# Minibinder mutations against a YlxR domain-containing protein

The target is a YlxR domain-containing protein from the Terrabacteria group.

Target sequence: MKKVPQRMCVGCGQMRPKKELIRIVRTPEGAIELDTSPSGKRPGRGAYLCPDSQCLAKAVKGKRLERSLEQPISDEVWTQLEAQLGTVKAE

Starting binder sequence: GGGDEEEDDIVDYVANAIFEYLRPYVLRYLRRHVRASYRRLRRHFRRRTRRAARRLLRRLGVRFTRRLYRRIARQYFDMLGMSAHVLLENYLNQ

A model of the two together, with the target as the first chain:
Amino acid sequence: MKKVPQRMCVGCGQMRPKKELIRIVRTPEGAIELDTSPSGKRPGRGAYLCPDSQCLAKAVKGKRLERSLEQPISDEVWTQLEAQLGTVKAE
Amino acid sequence: GGGDEEEDDIVDYVANAIFEYLRPYVLRYLRRHVRASYRRLRRHFRRRTRRAARRLLRRLGVRFTRRLYRRIARQYFDMLGMSAHVLLENYLNQ
Repeated sequence: MKKVPQRMCVGCGQMRPKKELIRIVRTPEGAIELDTSPSGKRPGRGAYLCPDSQCLAKAVKGKRLERSLEQPISDEVWTQLEAQLGTVKAE
Repeated sequence: GGGDEEEDDIVDYVANAIFEYLRPYVLRYLRRHVRASYRRLRRHFRRRTRRAARRLLRRLGVRFTRRLYRRIARQYFDMLGMSAHVLLENYLNQ
């Protein structure tokens, strides 16, 4: 059975194939990181974003990402996330 | 081969299908209960989730078991908890 599971981008609200989205995970230790694992199944509470700075900006402005992860996100973590998203968008 | 990987795919497929099927009902519930907690939302939709899972597994030719259903429900309700605020906010901004 081959199918592509979908998740909702917390920025734009669109359902997209999970592999097209970036998963941001709150680990059991409380760290917030990009889930770069091949499986996308690192333990922890996850939220998904399009690889698009506009979707990250929407998630920040509405606090959607913090609400999904149930934890405040520091400026340092935001900077790290933005840098990683910039790398994904790079041509 | 890998039975666990095949079961993971079934769980993902069925949970996603339930999410899309129940989306209008979840949205209607959230409109009427704007401050509803995630626990109350989960409790309210528990029976519909079970019925939908049973129907979907039947269509896939997969036997409905308590263990498999628990995995599906856990994943569905985790997805719902992560996304309910986005669903409501997008609706209110229309």

All structures and outcomes here come from computational predictions of the interface, and none is measured.

## Contacts along helices 1 and 3

Q: The starting binder is the first parent sequence. What does Met82Ser, in its helix 3, do?

A: The mutation is predicted to destabilize the complex greatly and is dropped. Met82 hydrogen-bonds through its backbone to target Ser68, whereas the variant cannot be placed reliably on the target. Serine has the same backbone, so that bond does not explain the loss.

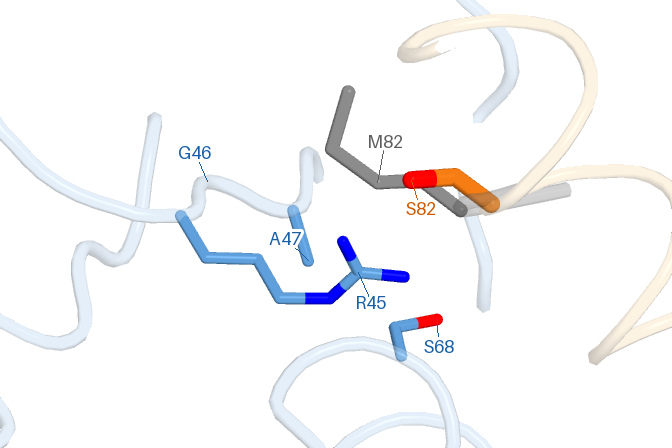
Met82Ser laid onto the parent's pose, with the old side chain gray, the new one orange and target Arg45, Gly46, Ala47 and Ser68 blue. In every panel, a dashed line is a polar contact in that particular model; the description keeps to bonds found in a majority of the models.

Q: How does Arg23Lys, in binder helix 1, fare?

A: Predicted binding is about the same, and Arg23 stays. The arginine only grazes target Met8 and Met15, and lysine makes no lasting contact, so there is probably little at stake in this swap.

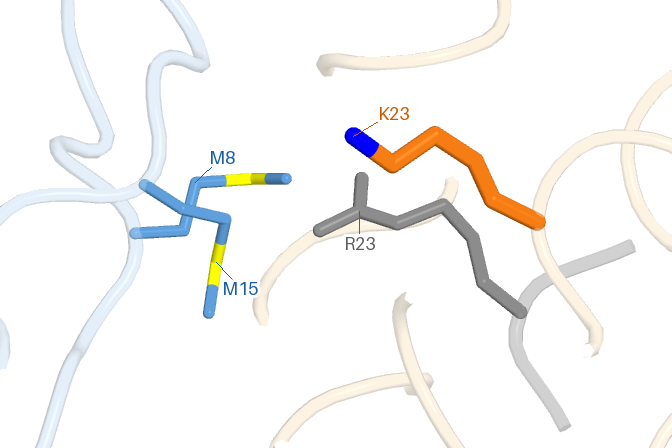
Arg23Lys beside target Met8 and Met15.

Q: What follows from pairing His85Tyr with Asn90Glu in binder helix 3?

A: This variant is predicted to bind worse and is set aside. His85 rests against target Arg64, Arg67 and Ser68, hydrogen-bonding to Ser68 and the Arg64 backbone. Binder Asn90 hydrogen-bonds to target Arg64 and the Cys12 backbone. The variant's placement is uncertain. Larger side chains may disrupt these bonds, but neither mutation can be blamed alone.

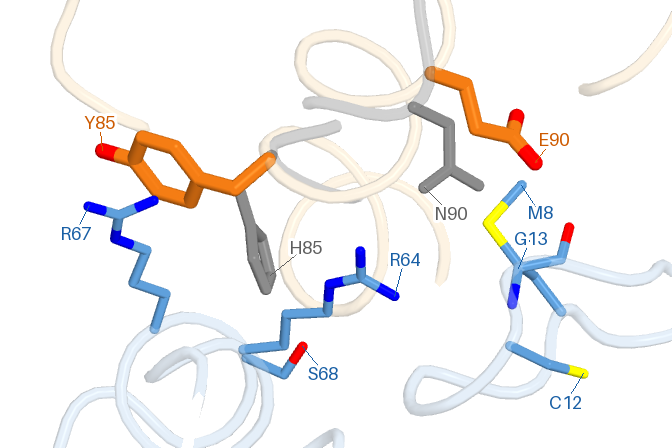
His85Tyr and Asn90Glu with target Cys12, Arg64, Arg67 and Ser68.

## Binder position 12 and target Arg7

Q: Asp12Glu lengthens an acidic side chain in binder helix 1. What is the effect?

A: It is predicted to stabilize the complex, and Glu12 joins the parent sequence. Both residues lie against target Pro5 and form a salt bridge with target Arg7, so the contacts alone do not explain the gain. Glutamate's extra methylene may let the charges meet in a more comfortable geometry.

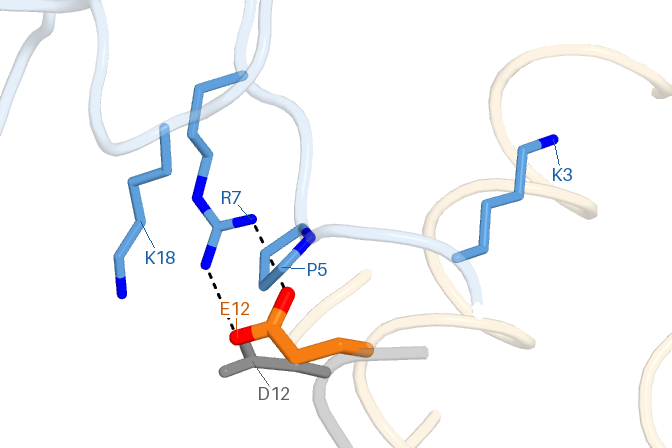
Asp12Glu among target Lys3, Pro5, Arg7 and Lys18.

Q: What happens with Glu12Thr?

A: The binder is predicted to bind far worse, so Glu12 remains. No dependable binding mode emerges. Threonine is short and neutral, and it cannot reproduce the salt bridge to target Arg7, which is a likely cause.

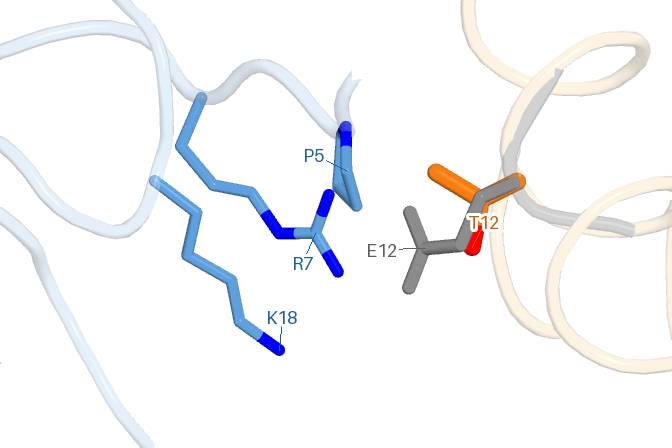
Glu12Thr overlaid on the parent's pose near target Pro5, Arg7 and Lys18.

Q: How does an aromatic ring, introduced by Glu12Tyr, compare?

A: A large destabilization is predicted, and the mutation is discarded. Tyrosine could in principle stack on target Pro5 or Arg7, but the variant's position on the target is unresolved. A ring appears to be a poor substitute for the negative charge.

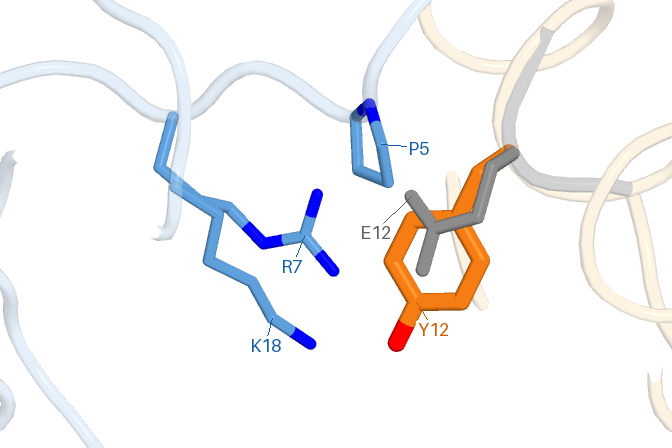
Glu12Tyr laid onto the parent's pose beside target Pro5, Arg7 and Lys18.

Q: What do Glu12Ile and Arg23His, both in binder helix 1, do together?

A: They are predicted to destabilize the complex severely, and neither is kept. The variant has no reliable placement. Losing the salt bridge to target Arg7 plausibly matters more than altering a faint contact with target Met8 and Met15, although this trial does not separate the two.

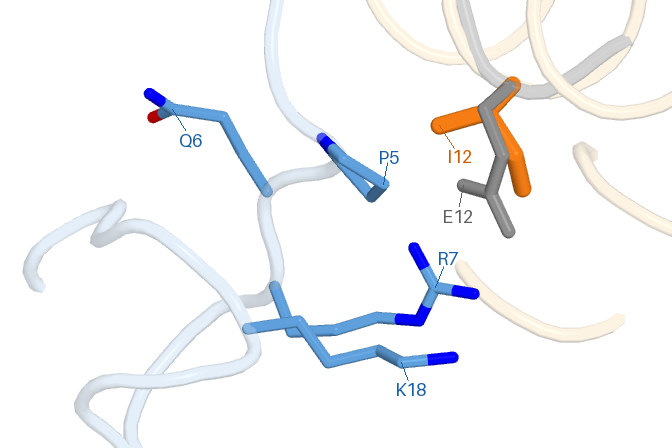
Glu12Ile superimposed on the parent's pose with target Pro5, Gln6, Arg7 and Lys18.

## Binder helices 2 and 3

Q: What results when Tyr38Ser in helix 2 accompanies Met82Ser in helix 3?

A: The double mutant is predicted to bind better and becomes the parent sequence. Tyr38 has no persistent target contact, while Ser38 hydrogen-bonds to Glu70 in a target loop. Binder Met82, which in this parent leans on target Gly46, gives way to a serine that keeps the backbone hydrogen bond to target Ser68 and also nestles against that residue.

Met82Ser alone fares very badly in the first trial, where the binder has Asp12 and Tyr38, so its effect may depend on context. Tyr38Ser is never tried alone, and the credit belongs to the pair.

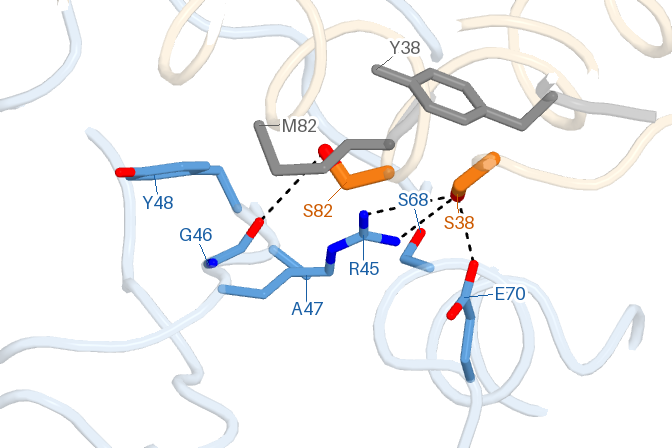
Tyr38Ser and Met82Ser with target Gly46, Tyr48, Ser68 and Glu70.

Q: Gln75Thr shortens a polar side chain in binder helix 3. How does the complex respond?

A: Stabilization is predicted, and Thr75 is carried forward. Old and new residues alike only brush target Arg7, and binder Ser82 loses its packing against target Ser68. These contacts leave the improvement unexplained.

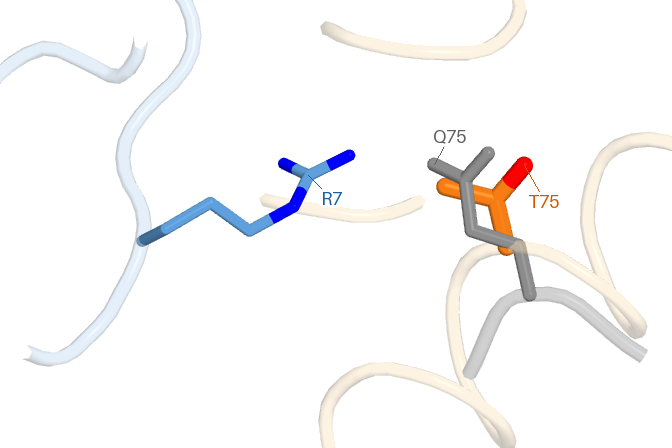
Gln75Thr near target Arg7.

Q: Further along helix 3, what does Leu87Phe do?

A: This mutant is predicted to bind much worse, and Leu87 is retained. Both side chains sit against Met8, on a target strand, so no lost contact accounts for the result. The bulkier, rigid ring may fit that surface less well.

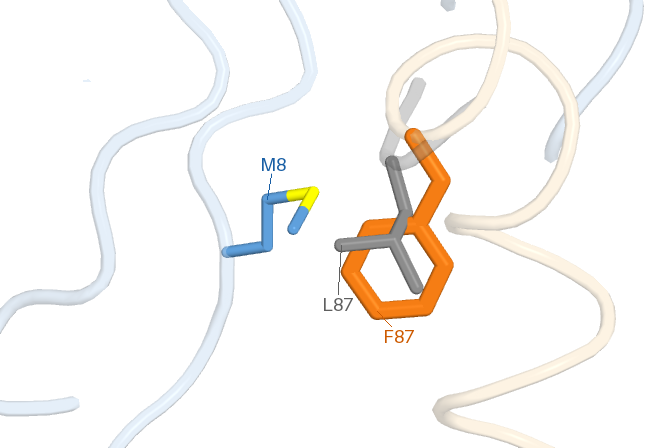
Leu87Phe beside target Met8.

Q: What is the outcome of Glu89Tyr, in the same binder helix?

A: It is predicted to destabilize the complex and is not adopted. Glu89 forms salt bridges with Arg64 and Arg67 on a target helix, whereas tyrosine merely lies against Arg64. Binder Asn90 also loses its hydrogen bond to target Arg64. A new backbone hydrogen bond from binder Ser38 to target Glu70 apparently cannot make up for these losses.

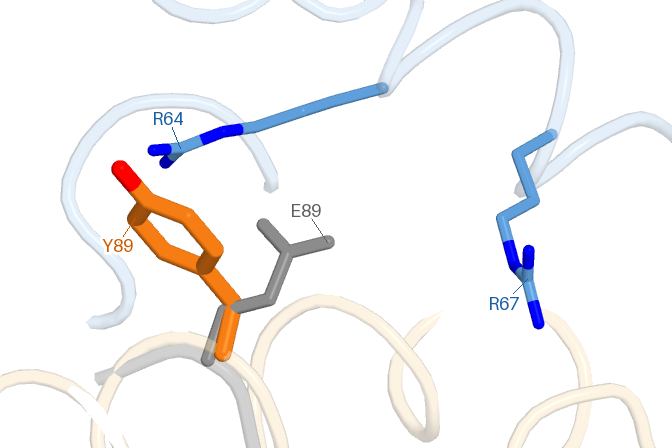
Glu89Tyr with target Arg64 and Arg67.

## Around target Pro5, Arg7 and Met8

Q: With Ser38, Thr75 and Ser82 now in the parent sequence, how does Glu12Tyr fare?

A: Again the variant is predicted to bind far worse, and Glu12 stays. In this parent, Glu12 touches target Pro5 and makes salt bridges with target Lys18 as well as Arg7. With tyrosine, the binder cannot be docked with confidence, suggesting that the intervening mutations have not eased the need for an acid.

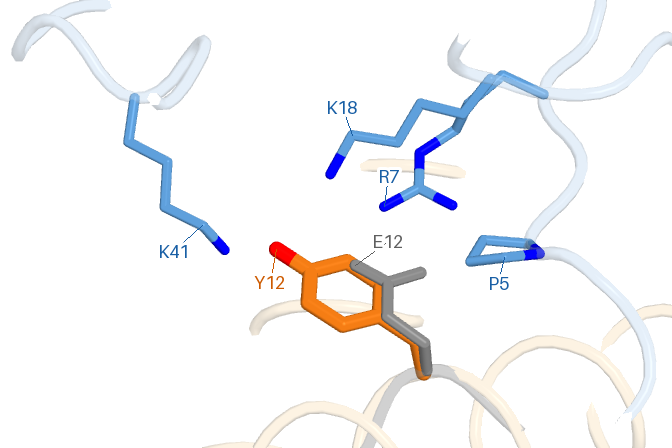
Glu12Tyr overlaid on the parent's pose among target Pro5, Arg7, Lys18 and Lys41.

Q: Leu87Ser puts a small polar residue in binder helix 3. What follows?

A: The mutation is predicted to destabilize the complex sharply and is rejected. Serine scarcely reaches target Met8, which leucine packs against. Binder His85 loses its packing against target Arg64 and its hydrogen bonds to the Arg64 backbone and Ser68, while binder Arg42 comes close to the like-charged target Arg45. Taken with Leu87Phe, this suggests that the site suits a hydrophobic side chain of leucine's size and shape.

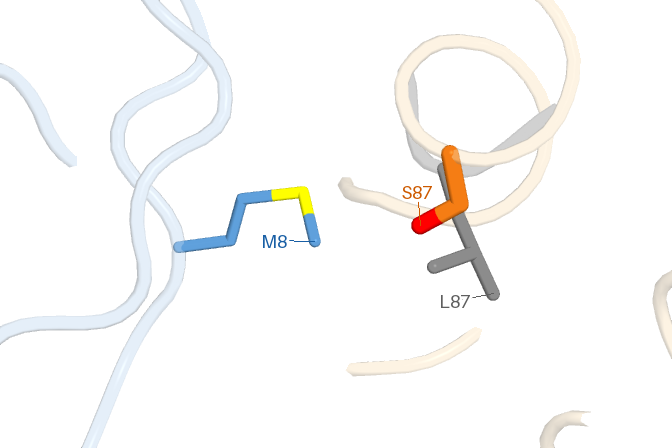
Leu87Ser next to target Met8.

Q: Back in binder helix 1, what does Glu12Leu do?

A: Far worse binding is predicted, leaving the parent sequence unchanged. The variant settles into no trustworthy arrangement. Leucine might cover target Pro5, but it has no charge to offer target Arg7 and Lys18, so hydrophobic contact seems insufficient here.

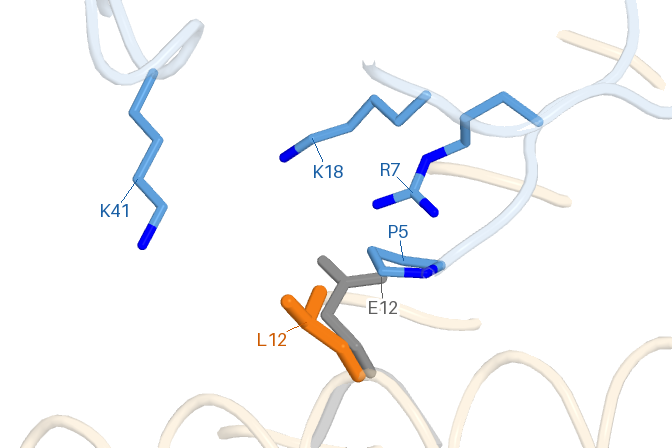
Glu12Leu with target Pro5, Arg7, Lys18 and Lys41.

Q: Glu12Gln exchanges the binder's carboxylate for an amide. How does it compare?

A: It is predicted to bind worse, and Glu12 is kept. Glutamine preserves the packing against target Pro5, but a hydrogen bond to target Arg7 replaces the salt bridges to Arg7 and Lys18. The penalty is milder than with threonine, tyrosine or leucine. Reach and polarity therefore appear to supply part of glutamate's value, with charge adding more.

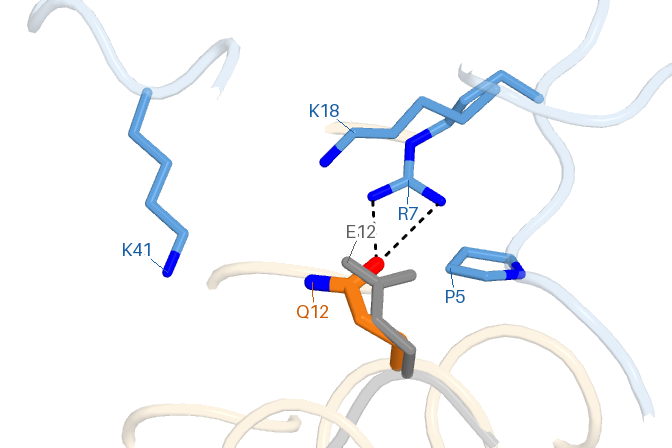
Glu12Gln among target Pro5, Arg7, Lys18 and Lys41.

Q: What comes of Met79Asn, in binder helix 3?

A: Predicted stability is essentially unchanged, and the parent sequence keeps Met79. Both residues rest on target Arg7, and asparagine adds a hydrogen bond to it. Binder Leu60 and Glu89 also gain packing against target Met1 and Arg64, respectively. Added contacts need not bring a net benefit, perhaps because a polar group gives up bonds to water in making them.

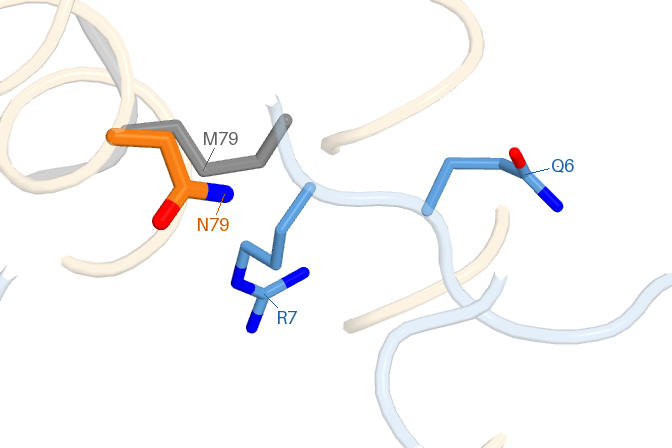
Met79Asn beside target Gln6 and Arg7.

## The whole interface

The best design carries Asp12Glu, Tyr38Ser, Gln75Thr and Met82Ser. It is predicted to bind far better than the starting binder, with a confidently modelled interface.

Final binder sequence: GGGDEEEDDIVEYVANAIFEYLRPYVLRYLRRHVRASSRRLRRHFRRRTRRAARRLLRRLGVRFTRRLYRRIARTYFDMLGSSAHVLLENYLNQ

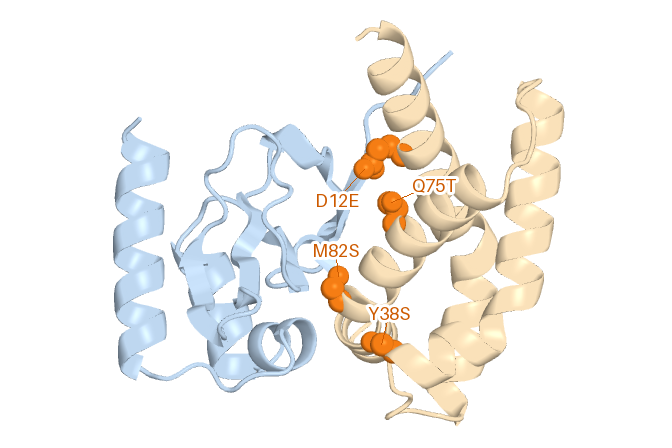
The final complex, with the target pale blue, the binder pale orange and side chains that differ from the start as orange spheres.

The predictions favor acidic binder residues facing the target's basic ones: Glu12 with Arg7 and Lys18, and Glu89 with Arg64 and Arg67. At position 12, glutamate is preferred even to aspartate. They also favor hydrophobic cover for target Met8, supplied by binder Phe19, Val86 and Leu87 alongside Ser83. Of these, only position 87 is varied, and leucine suits it best.

Hydrogen bonds complete the modelled interface. Binder His85 reaches target Ser68 and the Arg64 backbone, and binder Asn90 reaches target Arg64 and the Cys12 backbone. Binder Asn16 bonds to the target's Gln6 backbone, and binder Asp9 adds a salt bridge to target Lys2, though neither is tested. The binder's paired serines at 38 and 82 and its threonine at 75 are favored for less certain reasons.

The predictions argue against removing the binder's negative charge at 12, placing tyrosine at 89, substituting an aromatic or small polar residue at 87, combining His85Tyr with Asn90Glu, or assuming that Met82Ser helps on its own.